# Mutating a helical minibinder against a Hymenobacter LTXXQ motif protein

The surface this binder covered was a mostly helical patch on an LTXXQ motif family protein from Hymenobacter, where alanine and valine side chains lay among arginines, aspartates and glutamines. The binder was a 63-residue miniprotein that faced the patch with two helices.

Target sequence: MKKVFGVLIAGSISLLSLSAHAQQSSDKLRAEAMEATRHLASRIALDDARSVQVRRLTYDKLVQESQINTMYGDDPAMRQNKMRVLDEDYTEKLKAVLTEAQFKRYLASTASAPQPSTAGAVPAKAAGH

Starting binder sequence: SDDQIGQLEIISEAIANLIIRLNRIIEKGGVSPEARKEIEKIIKELKKLFKMLLKVLDEMENQ

Folding the sequences together gives this model.
């Protein structure tokens, strides 16, 4: 009984910890996706329906960025390559959702980014040097 | 609750997708004028539901 009870308690505690961590991270990333989508909407003139679609795509990208940072924290070259591929995938998904005019405005806004040294990593925290 | 918000978000994404797809159908051409008019009516009703849903989501997220 005590061994079985101990396993159930340990399993329950682990599940609760994982759920709490996932919830907290998810809430933060949802807020970031909402804010990023709001800014993008004003720049490329998103309608409400496309804003909802873009928010979902942006949230999914932020989740994958978080996963890449966790998995490749000690390998900057691999992390950067994975981020580039993720941004390419994101851009393709945006092209499928946006109108041609909106997508052209999106590409123009990313081309004017201050630090395009990493292909497609628009929000990259690049050194100013 | 967070479960209810998540479910409503899924529904809003589905309605948004339907609105986008229906607009593309009438923009491509090849539908009769009668079919176009019916599709435009459907889009109007979906936009009404969509706006109501977004308002409900906004109110729930601000509590």
């Amino acid at each position: 009984m005590k061994k079985v009870f101990g396993v159930l308690i340990a399993g329950s505690i682990s599940l609760l910890s994982l759920s709490a961590h996932a919830q907290q991270s998810s809430d933060k990333l949802r807020a970031e996706a909402m804010e990023a989508t709001r800014h993008l909407a004003s720049r490329i003139a998103l309608d409400d329906a496309r804003s909802v679609q873009v928010r979902r795509l942006t949230y999914d990208k932020l989740v994958q960025e978080s996963q890449i940072n966790t998995m490749y924290g000690d390998d900057p070259a691999m992390r950067q390559n994975k981020m580039r591929v993720l941004d390419e995938d994101y851009t393709e998904k945006l092209k499928a959702v946006l109108t041609e005019a909106q997508f052209k405005r999106y590409l123009a806004s990313t081309a004017s980014a201050p630090q395009p040294s990493t292909a497609g990593a628009v929000p990259a925290k690049a050194a100013g040097h | 609750s967070d479960d209810q918000i998540g479910q409503l978000e899924i529904i809003s994404e589905a309605i948004a997708n339907l609105i986008i797809r229906l607009n593309r159908i009438i923009e491509k051409g090849g539908v009769s004028p009668e079919a176009r008019k019916e599709i435009e009516k459907i889009i109007k009703e979906l936009k009404k539901l969509f706006k109501m849903l977004l308002k409900v989501l906004d109110e729930m997220e601000n509590q």

All structures here were computer models, and the effects on binding were predicted from them rather than measured. A script chose the mutations and applied them to the template, meaning the best design so far, which at first was the starting binder.

## Trial 1: I20L

Binder Ile20, on helix 1, rested against target Ala49 and Arg50 and was changed to leucine. Predicted affinity fell sharply, and the variant could not be placed reliably on the target. Since the two side chains are similar in size and hydrophobicity, the site probably depended on the shape of isoleucine, which branches closer to the backbone.

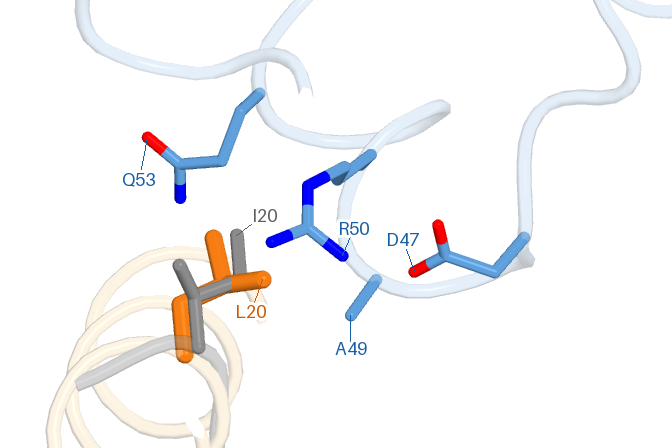
I20L overlaid on the template's pose, with the old side chain gray, the new one orange, and target Asp47, Ala49, Arg50 and Gln53 blue. Dashes in these pictures mark polar contacts in a single prediction; only those that persist from model to model count as bonds in the text.

## Trial 2: D2K+E9I+N17L

Binder Asp2, Glu9 and Asn17, all on helix 1, only grazed target Gln23, Arg55 and Gln53, respectively. Their joint replacement scored far below the template and gave no dependable binding mode. Such light contacts did not explain so large a loss.

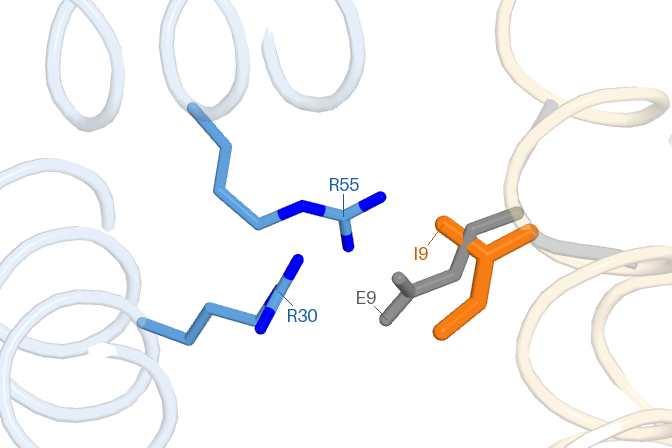
E9I with target Arg30 and Arg55.

## Trial 3: R24K+L54I

Binder Arg24 hydrogen-bonded to the backbone of target Ala96 and Val97, close to the like charge of target Arg50. Leu54, on binder helix 2, brushed target Val52. The pair of mutations was predicted to be highly damaging, and the binder's position became uncertain. Lysine may have failed to reproduce arginine's hydrogen bonds, or isoleucine may have fitted the helix poorly.

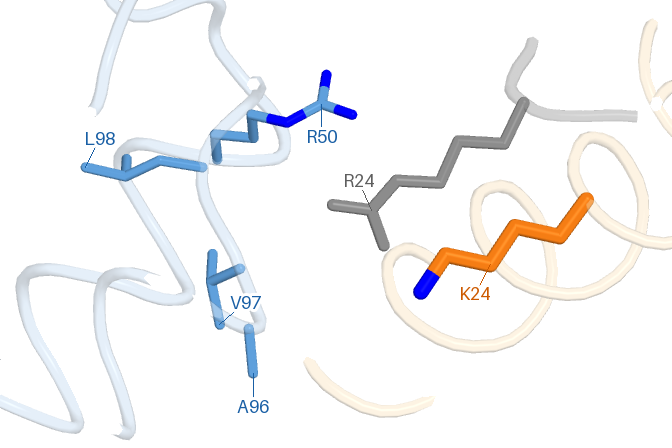
R24K with target Arg50, Ala96, Val97 and Leu98.

## Trial 4: A16E+I20Y+E61F

Binder Ala16 nestled against target Ala49, Val52 and Gln53, and binder Ile20 against Ala49 and Arg50. Glu61, on binder helix 2, had no lasting partner. Predicted affinity dropped steeply, with no credible complex to inspect. Larger side chains at 16 and 20 could plausibly have held helix 1 away from the surface.

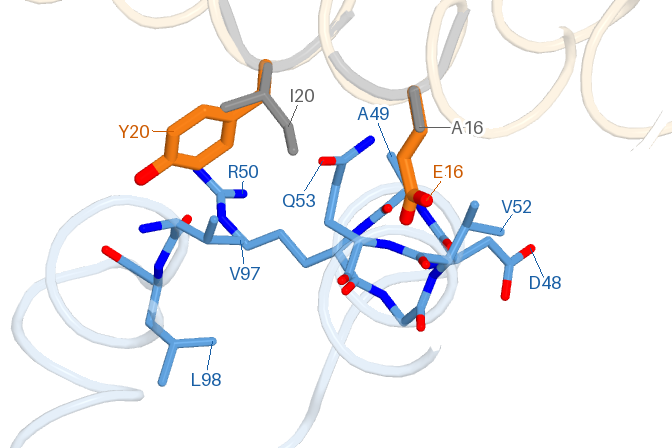
A16E+I20Y overlaid on the template's pose, near target residues including Ala49, Arg50, Val52 and Gln53.

## Trial 5: I20E+R24W

This trial replaced binder Ile20, which lay on target Ala49 and Arg50, and binder Arg24, which bonded to the target backbone at Ala96 and Val97. It was predicted to impair binding severely, and no clear pose emerged. Glutamate might have paired with target Arg50, but any such benefit was apparently outweighed by lost nonpolar packing, the bulky tryptophan, or both.

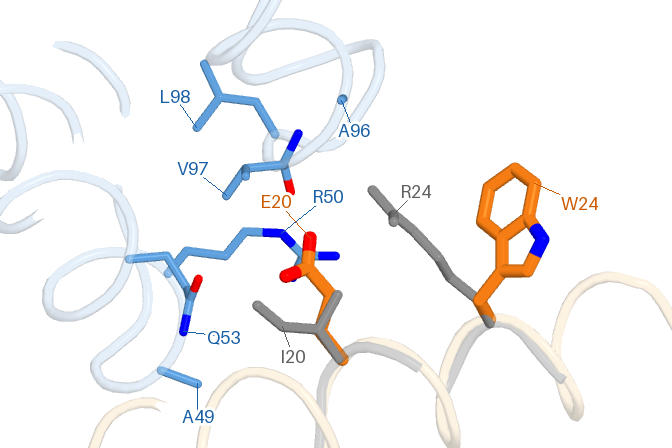
I20E+R24W overlaid on the template's pose, near target residues including Ala49, Arg50, Ala96 and Val97.

## Trial 6: E13R+R24I

Binder Glu13 lay against target Val52 and Arg56, with a salt bridge to Arg56 and a backbone hydrogen bond to Gln53. Binder Arg24 held the target backbone at Ala96 and Val97. Changing both was expected to hurt badly, and the interface was left undefined. Repulsion between the new Arg13 and target Arg56 was a likely factor, though isoleucine also lacks side-chain hydrogen-bond donors.

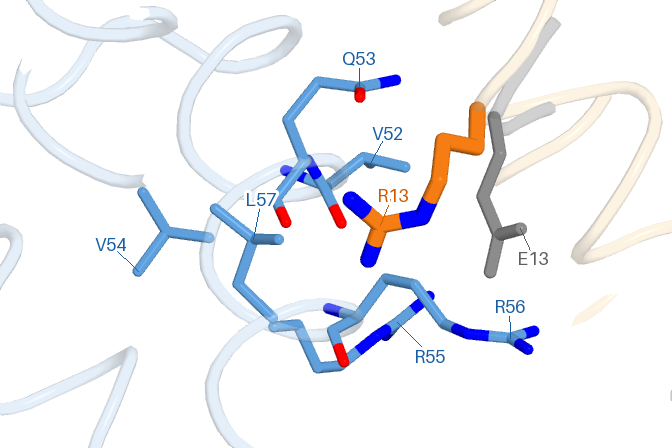
E13R overlaid on the template's pose, beside target Val52 through Leu57.

## Trial 7: S12W+R24F+L54E

Binder Ser12 and Leu54 each skimmed target Val52, while binder Arg24 reached the backbone of target Ala96 and Val97. The variant scored far below the template and had no trustworthy placement. Bulk or charge beside target Val52 may have been responsible, as may the removal of arginine's hydrogen bonds.

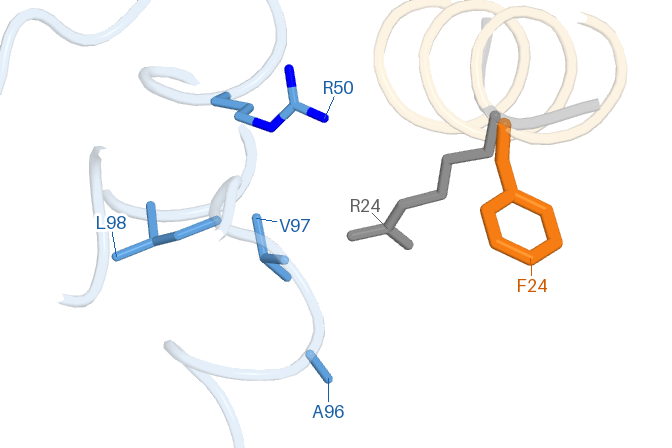
R24F overlaid on the template's pose, with target Arg50, Ala96, Val97 and Leu98.

## Trial 8: A16V+I20N

Binder Ala16 and Ile20, one helical turn apart, together covered target Ala49, Arg50, Val52 and Gln53. A large fall in predicted affinity followed their replacement, and the model offered no convincing complex. Valine may have crowded position 16, or asparagine may have been too short and polar for position 20. Both also favor helices less than the residues they replaced.

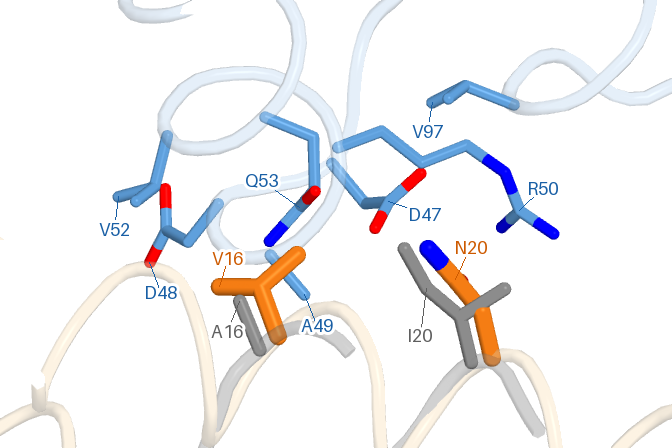
A16V+I20N overlaid on the template's pose, near target residues including Ala49, Arg50, Val52 and Gln53.

## Trial 9: L22H+F50L

Binder Leu22, on helix 1, made no consistent target contact, whereas Phe50, on helix 2, leaned on target Asp48, Ala49 and Val52. The combination was predicted to improve binding and became the template.

Leu50 kept the same partners, and His22 still had none. Elsewhere, binder Glu9 gained a salt bridge to target Arg30, and binder Leu54 settled onto target Val52. Against that, binder Asp2 approached the like charge of target Asp27, and binder Arg24 lost its bond to target Val97. The smaller leucine may have let the helices seat differently, although it was not tested apart from L22H.

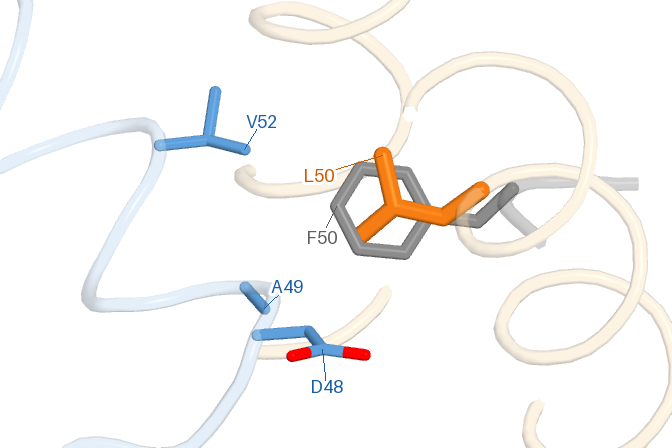
F50L with target Asp48, Ala49 and Val52.

## Trial 10: N23E

Binder Asn23, on helix 1, had no regular target partner and was changed to glutamate. Predicted affinity rose, and the mutation was carried forward.

Glu23 formed a salt bridge with target Arg50, the likeliest source of the gain, since glutamate adds both reach and a complementary charge. Binder Asp2 also ceased to sit near target Asp27, while binder Leu50 lost its packing against target Val52.

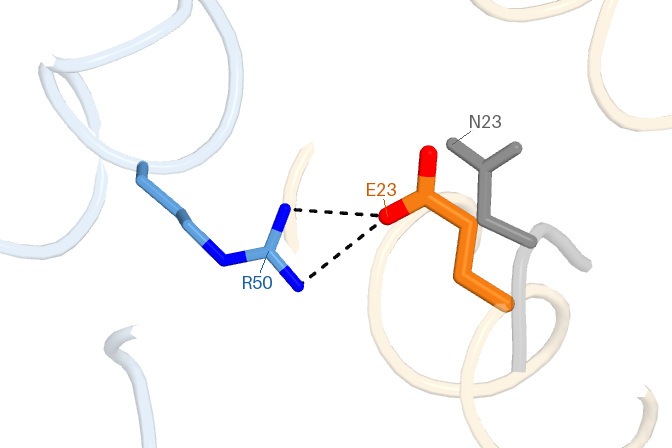
N23E with target Arg50.

## Trial 11: E9A+A16G

Binder Glu9 now paired with target Arg30, and binder Ala16 still sat against target Ala49, Val52 and Gln53. Trimming both was expected to hurt, so the template stayed unchanged. Ala9 had no stable contact, and Gly16 only skimmed target Ala49 and Gln53. The missing salt bridge, thinner packing and glycine's flexibility could each have contributed.

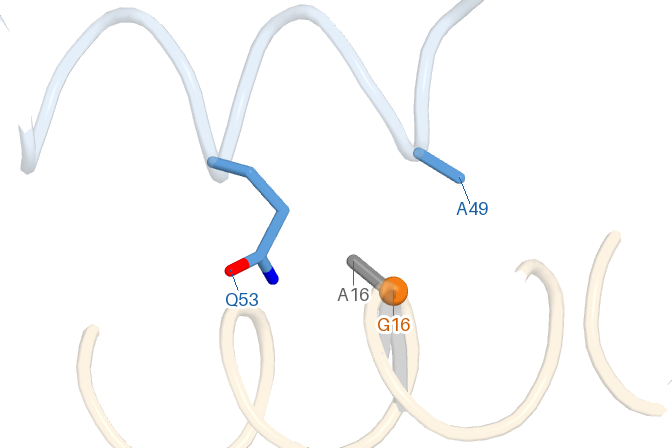
A16G with target Ala49 and Gln53, the template overlaid on the variant's pose.

## Trial 12: E13D+E23K+L54D

Binder Glu13 and Glu23 formed salt bridges to target Arg56 and Arg50, respectively, and binder Leu54 rested on target Asp48 and Val52. These mutations were predicted to be very damaging, leaving no reliable pose. Each had a plausible cost: shorter reach at 13, a positive charge facing target Arg50, and a negative charge beside target Asp48.

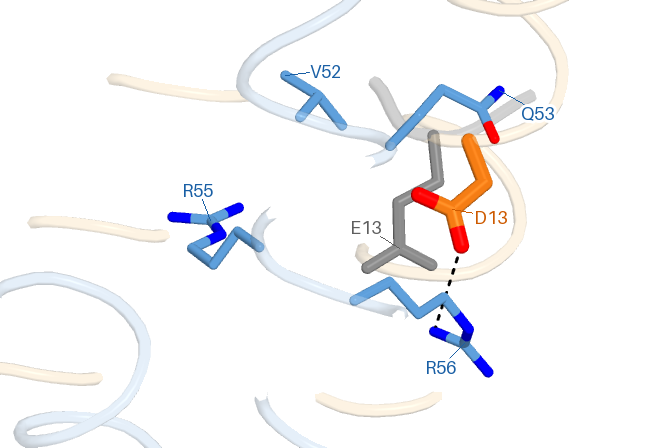
E13D with target Val52, Gln53, Arg55 and Arg56.

## Trial 13: E13R+A16L+L50V

Binder Glu13 paired with target Arg56, binder Ala16 met target Ala49, Val52 and Gln53, and binder Leu50 covered target Asp48 and Ala49. With all three changed, predicted affinity fell steeply and the binding mode was unresolved. The charge reversal shared with trial 6 was one suspect, alongside crowding at 16 and reduced reach at 50.

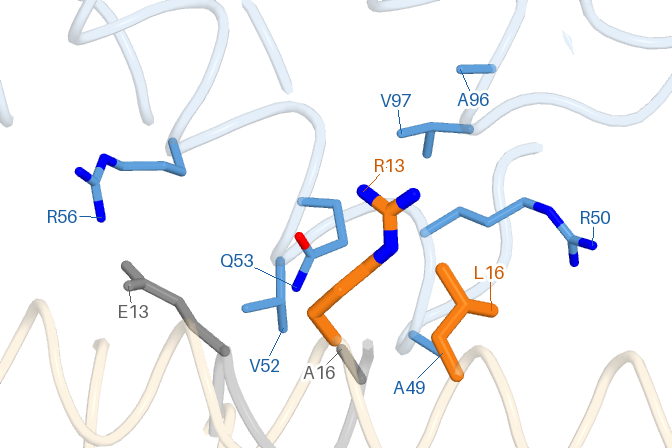
E13R+A16L near target residues including Ala49, Val52, Gln53 and Arg56.

## Trial 14: D2K+R24Q+E34R

Binder Asp2 and Glu34, the latter on helix 2, had no persistent target contacts, while binder Arg24 bonded to the backbone of target Ala96. The variant scored above the template and replaced it.

Gln24 kept that hydrogen bond, Lys2 lightly touched target Gln23 and Asp27, and Arg34 found no steady partner. A neutral donor may have suited this arginine-rich surface, and lysine may have complemented target Asp27, but no mutation could be credited alone. D2K had also appeared in trial 2, so that loss probably reflected its companions or the earlier template.

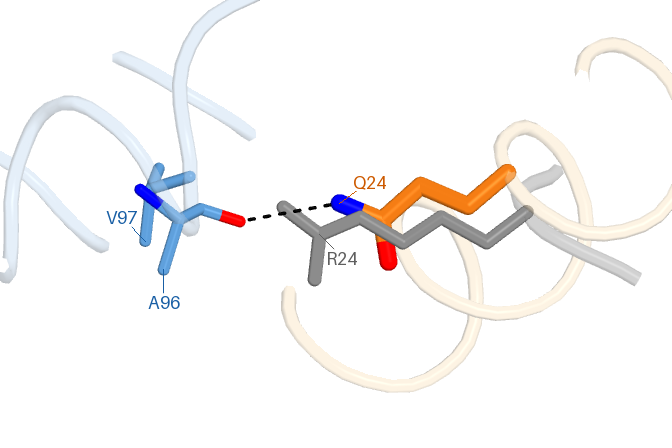
R24Q with target Ala96 and Val97.

## Trial 15: N17W+I20E+L50V

Binder Asn17 grazed target Gln53, binder Ile20 lay across target Ala49, Arg50 and Gln53, and binder Leu50 met target Asp48 and Ala49. The mutations were predicted to impair binding greatly, and no well-defined complex resulted. As in trial 5, a charge at the nonpolar position 20 was a plausible cause, though again it was not isolated.

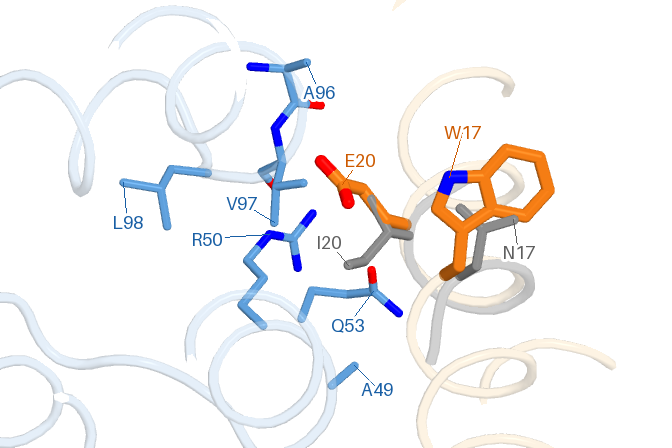
N17W+I20E overlaid on the template's pose, near target residues including Ala49, Arg50 and Gln53.

## Trial 16: A16M

Binder Ala16, tucked against target Ala49, Val52 and Gln53, was changed to methionine. The variant scored far below the template and could not be positioned with any certainty. This single mutation suggested that even a flexible nonpolar side chain was too large here, consistent with the variants carrying glutamate, valine or leucine at 16.

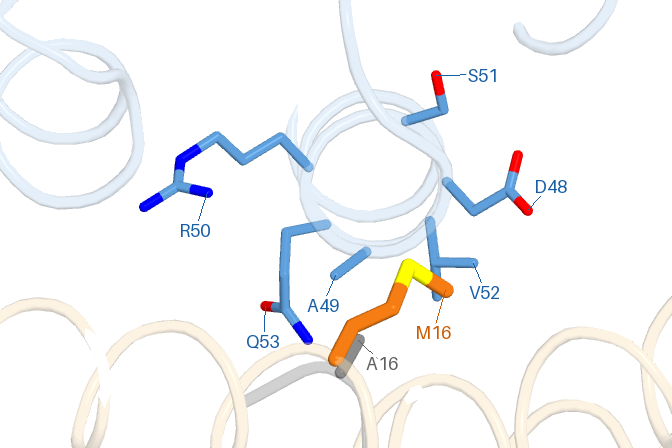
A16M overlaid on the template's pose, beside target Asp48 through Gln53.

## The final design and what the target wanted

The best design came from trial 14. It carried D2K+L22H+N23E+R24Q+E34R+F50L, scored far above the starting binder, and had a confidently modelled interface.

Final binder sequence: SKDQIGQLEIISEAIANLIIRHEQIIEKGGVSPRARKEIEKIIKELKKLLKMLLKVLDEMENQ

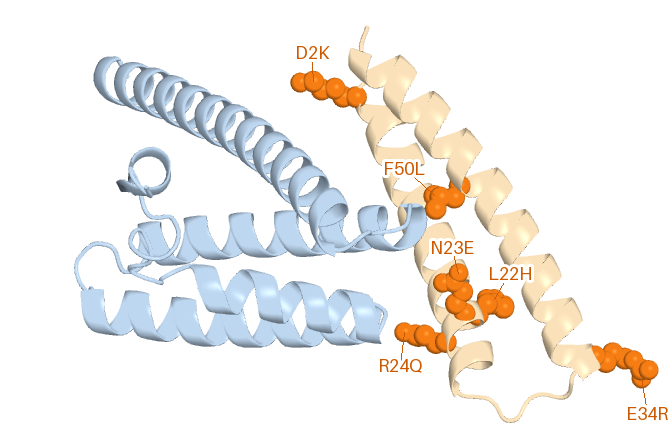
The final complex, with the target pale blue, the binder pale orange, and side chains that differ from the start as orange spheres.

The predictions favored a closely fitted nonpolar center over target Ala49 and Val52. On binder helix 1, that meant a small alanine at 16 and a branched isoleucine at 20, with Ile19 also resting on target Ala49. On helix 2, leucines at 50 and 54 together covered target Asp48, Ala49 and Val52.

Around that center, they favored binder glutamates facing target arginines: Glu13 with Arg56, Glu9 and Glu61 with Arg30, and Glu23 with Arg50, despite the nearby target Asp47. At binder position 24, glutamine was enough to keep the hydrogen bond to the backbone of target Ala96.

The clearest changes to avoid, on these predictions, were enlarging binder Ala16 and reshaping Ile20, each of which was tested alone. Combined mutations also argued, less directly, against glycine at 16, positive charges at 13 or 23, nonpolar or aromatic residues at 24, valine at 50, and acids at 54.